Target, phospholipase A2-like isoform X1 from Harmonia axyridis (possibly a single domain): MCSPMHYMYALNFLMACHNTSNDFFTITSPVGSFQRIQWIYPGTKWCGTGDIADNYNDLGKLWKTDSCCRTHDQCPFIINGGETKYNLSNTSFHTKLHCSCDDEFYYCLKDVGSVESDFIGYMYFNLIGTQCFKKDHPIKKCLIFEHSLFTSKCVLYHQDRTKPKVYQFFDVSYF

Starting binder, a 76-residue minibinder: DDEEARREMLRVILDVLPFLRWYYEKHGRLPSKPVPLIFRFKDEGGRVFEKVLVFRVKSEEELDSMMREVEEMLRQ

A model of the two together, with the target as the first chain:
Amino acid sequence: MCSPMHYMYALNFLMACHNTSNDFFTITSPVGSFQRIQWIYPGTKWCGTGDIADNYNDLGKLWKTDSCCRTHDQCPFIINGGETKYNLSNTSFHTKLHCSCDDEFYYCLKDVGSVESDFIGYMYFNLIGTQCFKKDHPIKKCLIFEHSLFTSKCVLYHQDRTKPKVYQFFDVSYF
Amino acid sequence: DDEEARREMLRVILDVLPFLRWYYEKHGRLPSKPVPLIFRFKDEGGRVFEKVLVFRVKSEEELDSMMREVEEMLRQ
């Protein structure tokens, strides 16, 4: 039985105990300087913090999952981190998308049903726990919350249907 | 600096490991294939370096042990 020890040994332990892969390497390799850290799921070009695709037609070997990510990355209705748009201010670091883009992403990943698509769906919907925006009757309050290890989400809203629809943020569903 | 990059990687690892528990709860088993991640770094000259981490965990006990070890590393 291998045992984890230090961060570097823990990662080497993971790789050593589960046999080698061509992707194994030590996390202690120098970074020269800290600029920014991105992650991406290997075998995809569009799934992660940004994209590494050379152009729109550039998909990775995991093309089913990757095409879901590509479509999502191409959402035309966004509010970047720190930006004010549609009379909404996005105070988080994450870009927020129109709810239609997040809904499409959700079901696209569910339809693929692979370990890869489950991972991407978990990271985006459950771990990051972002919000989407759409025009709908004003939210008065959240009636029912659902809680996970990292997040709490409203799953049922009380909305004032006597008032006109306005852009506002909604929690995205758990995946 | 290298220490901050290392700490950020540890934080991402702590975010990924709970995915394996979620997967187990949903499917009744851990994934049959490893879960890889690519971390991308940019040096002072703009050159991109990639590091690949592969998460291959056989049991909930291993998962719990790895999470505790990574948490300890972050406290250092």

The site combines a helical target surface, bearing Val115, Asp118, Phe119 and Tyr122, with a strand running from Ile37 to Ile40. The binder lays its first helix against the former and pairs its first strand with the latter. All structures and effects on binding are computed, and none is measured. Mutations are in the binder, and each mutant is built on and compared with the baseline, the best design up to that point.

Predicted binding after Phe19Asn with Val35Leu is reduced. In the baseline, helical Phe19 rests against target Asp118, Phe119 and Tyr122, and Val35, in the first strand, also meets target Phe119. The mutant has no reliable pose. Replacing an aromatic ring with a small amide is a plausible cause, though Val35Leu may contribute.

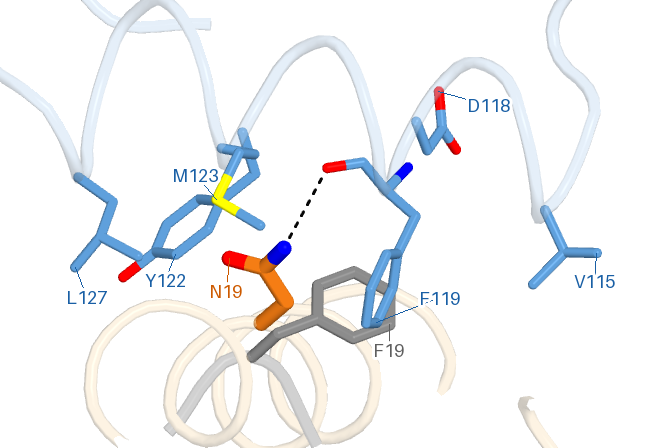
Phe19Asn near target Asp118, Phe119 and Tyr122, with the old side chain gray, the new one orange and target residues blue. Each close-up shows one of several predicted models, with close polar atoms joined by dashes; some don't hold up in repeat predictions, and the text doesn't count them.

Pro18Leu appears strongly beneficial to predicted binding, and becomes the baseline. Pro18, in the first helix, touches target Phe150; leucine reaches target Tyr122 as well, and the binder shifts to bring Asp15 against target Met123. Leucine probably offers these rings more nonpolar surface while restoring the helical backbone hydrogen bond that proline cannot donate.

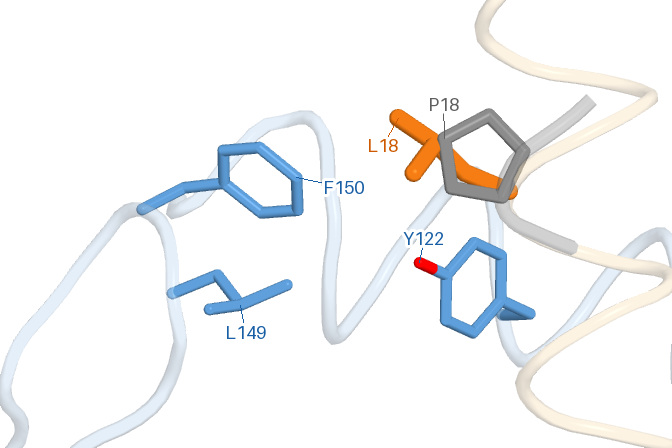
Pro18Leu beside target Tyr122, Leu149 and Phe150.

Should the binder carry Val35Ile, its affinity is expected to hold steady. Either branched side chain contacts target Phe119, so the added carbon seems to offer little. Binder Glu8 gains a salt bridge to target Arg36, while binder His27 loses its hydrogen bond to target Asp118. Val35 stays.

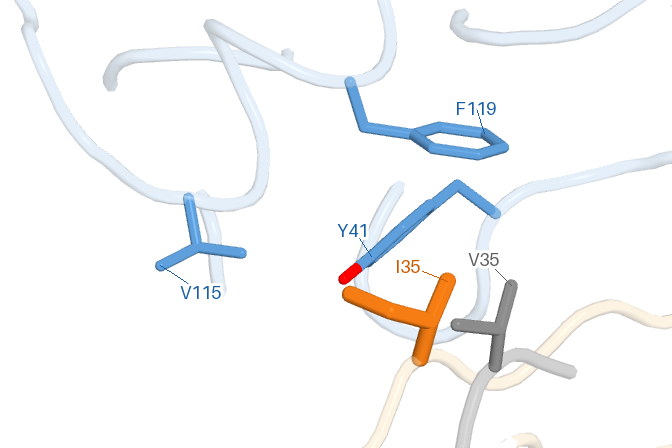
Val35Ile with target Tyr41, Val115 and Phe119.

Modelled binding after Phe19Lys with Phe41Leu is greatly reduced. No dependable pose emerges to replace one in which Phe19 sits among the target's helical residues and Phe41, in the first strand, touches target Phe34 and Ile37. Lysine could in principle pair with target Asp118, but its charge probably suits the neighbouring aromatic rings poorly.

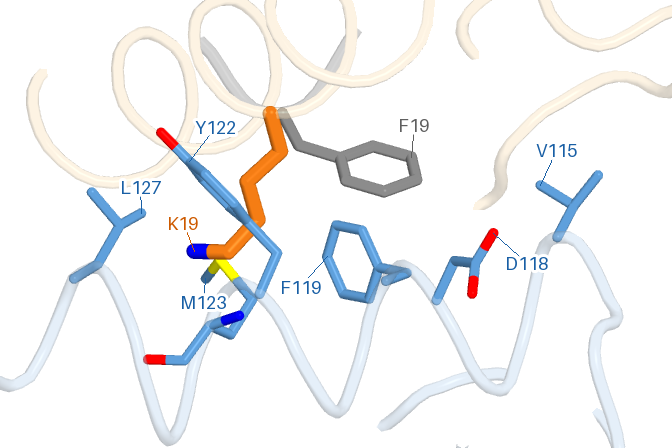
Phe19Lys, overlaid on the earlier pose, near target Asp118, Phe119 and Tyr122.

Phe55Leu appears highly detrimental to predicted binding. Phe55, in the second strand, lies against target Phe13, whereas leucine finds no lasting partner. The binder moves, and the backbone hydrogen bond between its Ile38 and target Ile40 disappears. The ring may help hold the binder's strands in position for pairing.

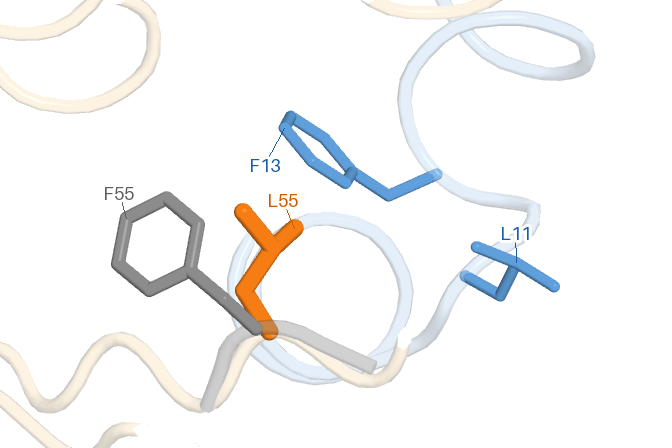
Phe55Leu near target Leu11 and Phe13.

With Ala5Ile and Ile38Leu, affinity is expected to rise, and both enter the baseline. Position 5, early in the first helix, trades target Phe34 for Ile37. Leu38 preserves the backbone bond to target Ile40 and the contact with Pro42, and now also packs against Ile40. Better nonpolar coverage of the target strand could explain the gain, but neither mutation can be credited alone.

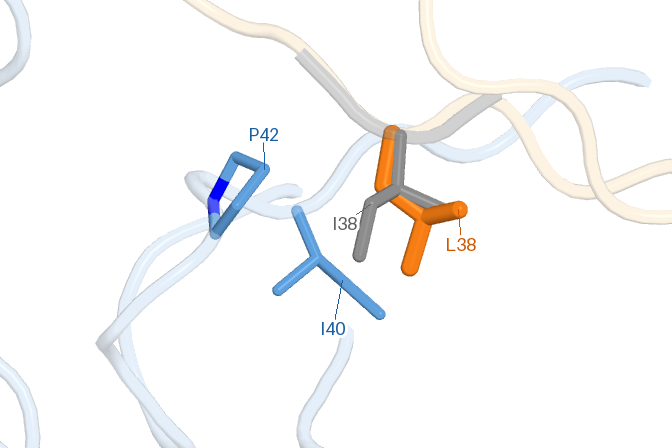
Ile38Leu beside target Ile40 and Pro42, with the old binder overlaid on the new pose.

Computed binding after Pro36Thr falls sharply. Pro36, in the first strand, nestles against target Tyr41 and Pro42; threonine retains only Pro42. Binder Leu38 also stops packing against target Ile40, and binder Lys26 loses a salt bridge to target Asp118. Proline's rigid, nonpolar ring likely both fits this corner and sets the strand's course.

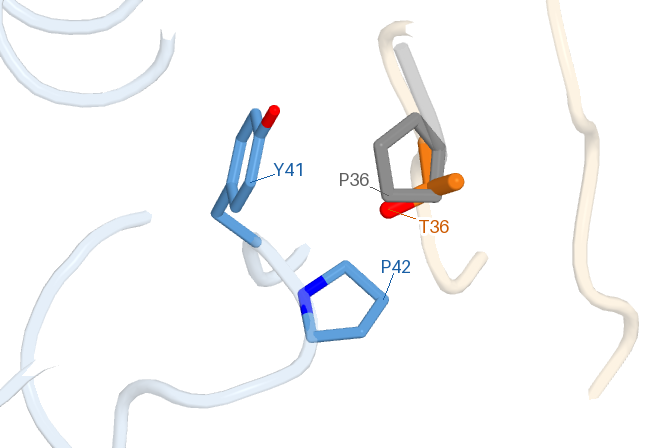
Pro36Thr beside target Tyr41 and Pro42, with the old binder overlaid on the new pose.

Glu8Leu with Leu37Asp appears very damaging to modelled binding. Helical position 8 loses its contact with target Ile37. Binder Leu37, in the first strand, lies among target Trp39, Tyr41 and Phe119, whereas aspartate merely grazes Pro42. A carboxylate would be costly to bury among these rings, although the two mutations cannot be separated.

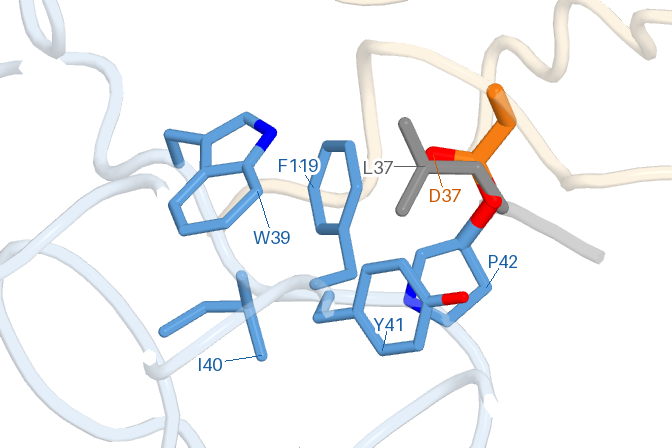
Leu37Asp with target Trp39, Tyr41, Pro42 and Phe119.

Should the binder carry Asp15Gly and Val52Tyr, its predicted affinity rises, and both are carried forward. Helical Asp15 presses against target Met123 and Leu127, which glycine only brushes. In the second strand, Tyr52 reaches target Pro42, where valine had no stable contact. Removing a charge from a nonpolar surface, adding a ring contact, or both may outweigh the lost salt bridge between binder Lys33 and target Glu116.

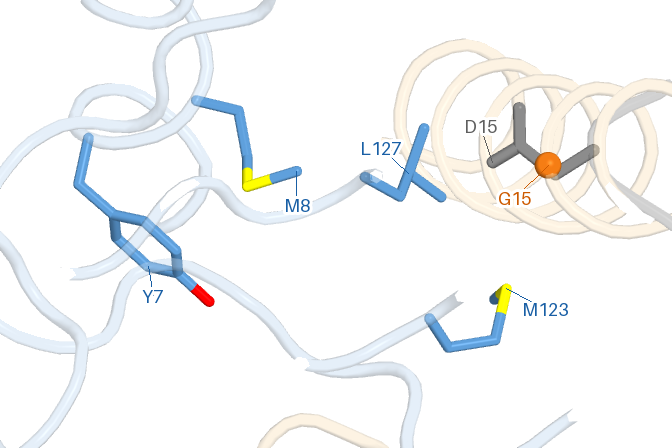
Asp15Gly near target Met123 and Leu127.

Predicted binding after Glu4Trp with Leu18Trp is about the same, so the baseline stands. Position 4 has no consistent target contact with either residue. Trp18 keeps target Tyr122 and Phe150 and adds Leu149, while binder Phe19 slips off target Val115. This patch seems to accept more bulk without rewarding it.

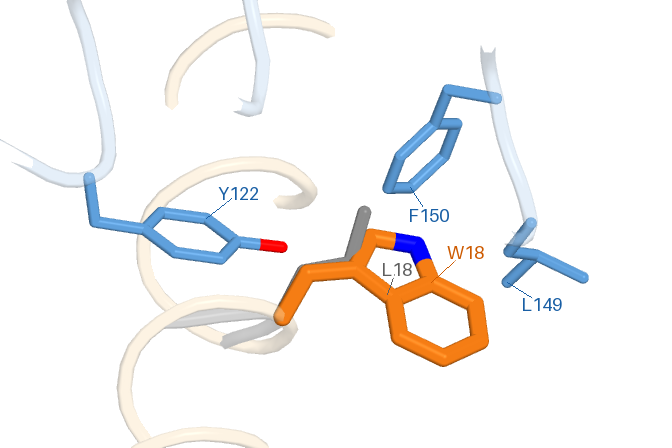
Leu18Trp beside target Tyr122, Leu149 and Phe150, with the old binder overlaid on the new pose.

Leu18Pro with Leu38Ala appears detrimental to computed binding. Ala38 keeps the backbone bond to target Ile40 and touches Pro42, but neighbouring binder Phe39 loses target Ile37. Pro18 still contacts target Tyr122 and Phe150, so reaching those rings is not the whole explanation for leucine's earlier advantage. Helix geometry may matter, as may the smaller side chain at 38.

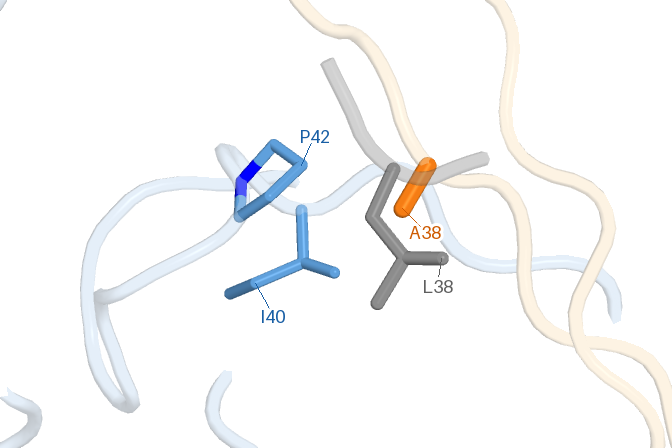
Leu38Ala beside target Ile40 and Pro42, with the old binder overlaid on the new pose.

With Phe41Met and Leu74Phe, affinity is expected to stay level, and neither is retained. Methionine takes over the contact with target Ile37, suggesting that no ring is needed there. Position 74, in the second helix, goes from having no regular partner to just skimming target Cys17.

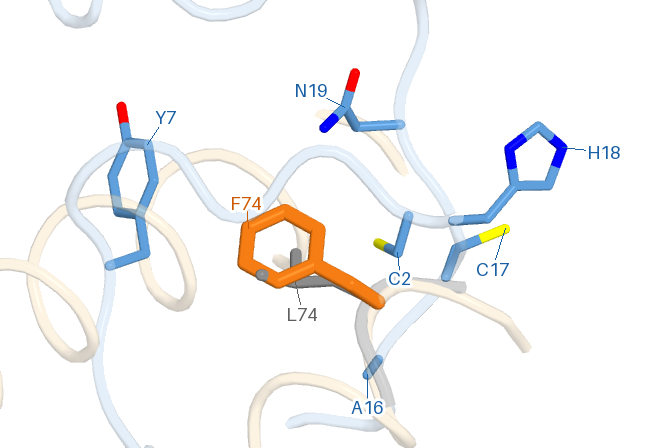
Leu74Phe near target Cys17, with the old binder overlaid on the new pose.

Modelled binding after Arg11Tyr with Leu37Tyr is much weaker. Helical position 11 makes no persistent target contact before or after, and Tyr37 touches target Trp39 and Phe119 just as leucine does. These contacts do not explain the drop. The larger ring may displace the binder, whose Val12 loses target Trp39, but an indirect effect of Arg11Tyr is also possible.

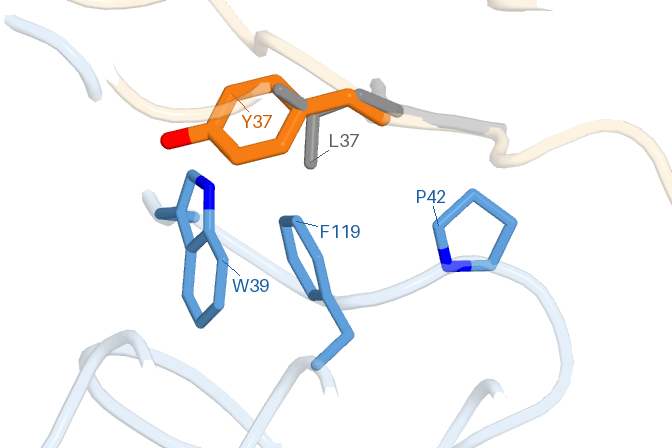
Leu37Tyr with target Trp39, Pro42 and Phe119, the old binder overlaid on the new pose.

Phe41Tyr appears inconsequential for predicted binding and is not adopted. Both rings rest on target Ile37, and the hydroxyl finds no evident partner. Binder Lys33 regains its salt bridge to target Glu116 without a net benefit.

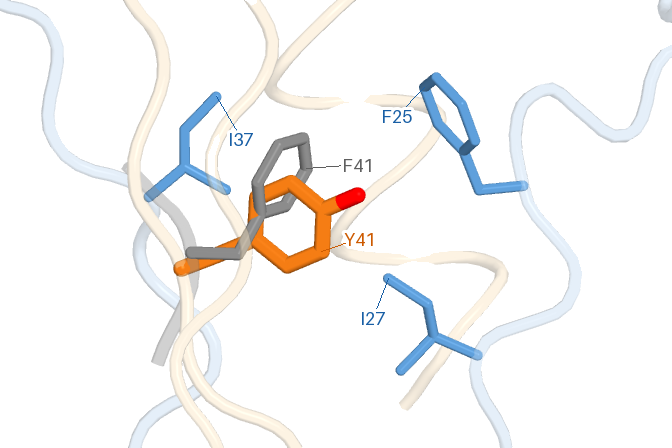
Phe41Tyr near target Phe25, Ile27 and Ile37, with the old binder overlaid on the new pose.

Should the binder carry Phe41Ala and Lys42His, its computed affinity changes little, leaving the baseline in place. Alanine scarcely reaches target Ile37, and the adjacent position 42 swaps a marginal contact with target Arg36 for one with Gln38. This tolerance at 41 suggests that Phe19Lys was the more harmful partner of Phe41Leu, although that was an earlier baseline.

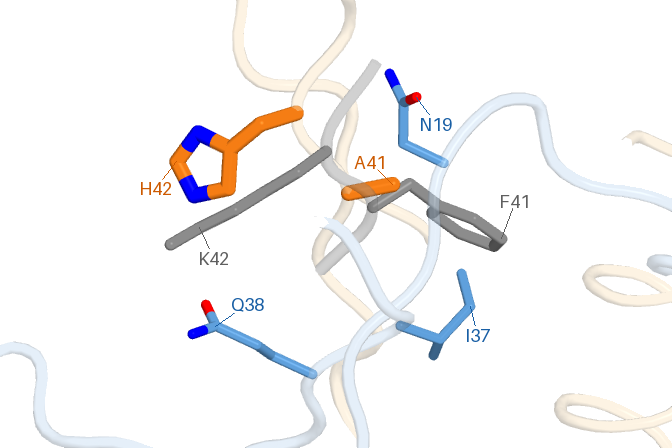
Phe41Ala and Lys42His near target Ile37 and Gln38, with the old binder overlaid on the new pose.

Predicted binding after Pro34Ala is essentially unchanged, and proline stays. Neither residue at this loop position has a sustained target contact, which probably explains why this proline is more replaceable than Pro36.

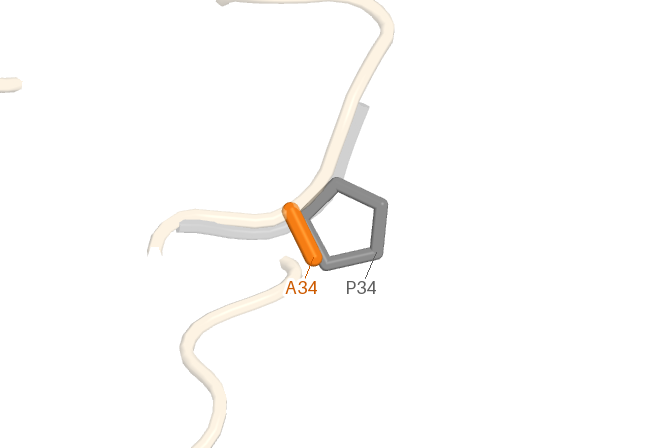
Pro34Ala, with the old binder overlaid on the new pose and no target residue close enough to draw.

Glu8Tyr with Phe49Lys appears beneficial to modelled binding, and both join the baseline. Tyr8 keeps glutamate's contact with target Ile37, packs against target Phe24 and hydrogen-bonds to that residue's backbone. Position 49, in the second strand, engages the target in neither form. In the shifted pose, binder Arg40 hydrogen-bonds to target Gln38, while binder Leu37 leaves target Phe119. Tyrosine's ring and hydroxyl offer the more direct explanation, but the mutation is not tested alone.

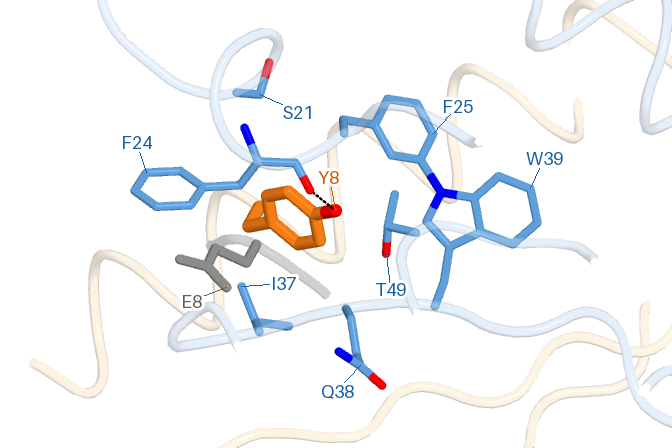
Glu8Tyr with target Phe24, Phe25, Ile37 and Trp39.

The best design carries Ala5Ile, Glu8Tyr, Asp15Gly, Pro18Leu, Ile38Leu, Phe49Lys and Val52Tyr. It is predicted to bind far better than the starting binder, with a confidently modelled interface.

Final binder: DDEEIRRYMLRVILGVLLFLRWYYEKHGRLPSKPVPLLFRFKDEGGRVKEKYLVFRVKSEEELDSMMREVEEMLRQ

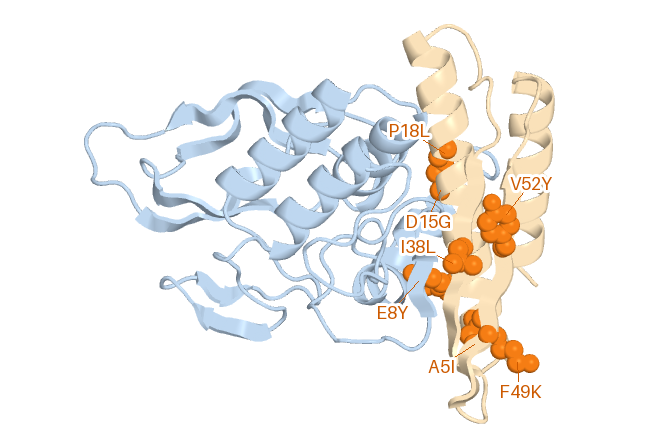
The final complex, with the target pale blue, the binder pale orange and side chains that differ from the start as orange spheres.

For this target, the predictions favor a nonpolar helical face beside a paired strand. On the binder's helix, they favor leucine or tryptophan at 18 against target Tyr122 and Phe150, and phenylalanine at 19 against target Phe119 and Tyr122. Binder Trp22, never varied, extends this patch to target Phe175. On the strand, they favor Pro36 against target Tyr41 and Pro42, Leu37 against target Trp39, and backbone pairing from binder 38, 40 and 42 to target Ile40, Gln38 and Arg36. Binder Phe55 is worth keeping, although it has no direct contact in the final model. Binder Ile5, Tyr8, Gly15, Leu38 and Tyr52 are supported only as members of paired mutations, while positions 34 and 41 appear permissive.

The predictions disfavor proline at binder position 18, threonine at 36 and leucine at 55. Less certainly, because each came with another mutation, they also argue against polar or charged residues at 19, and against aspartate or tyrosine at 37.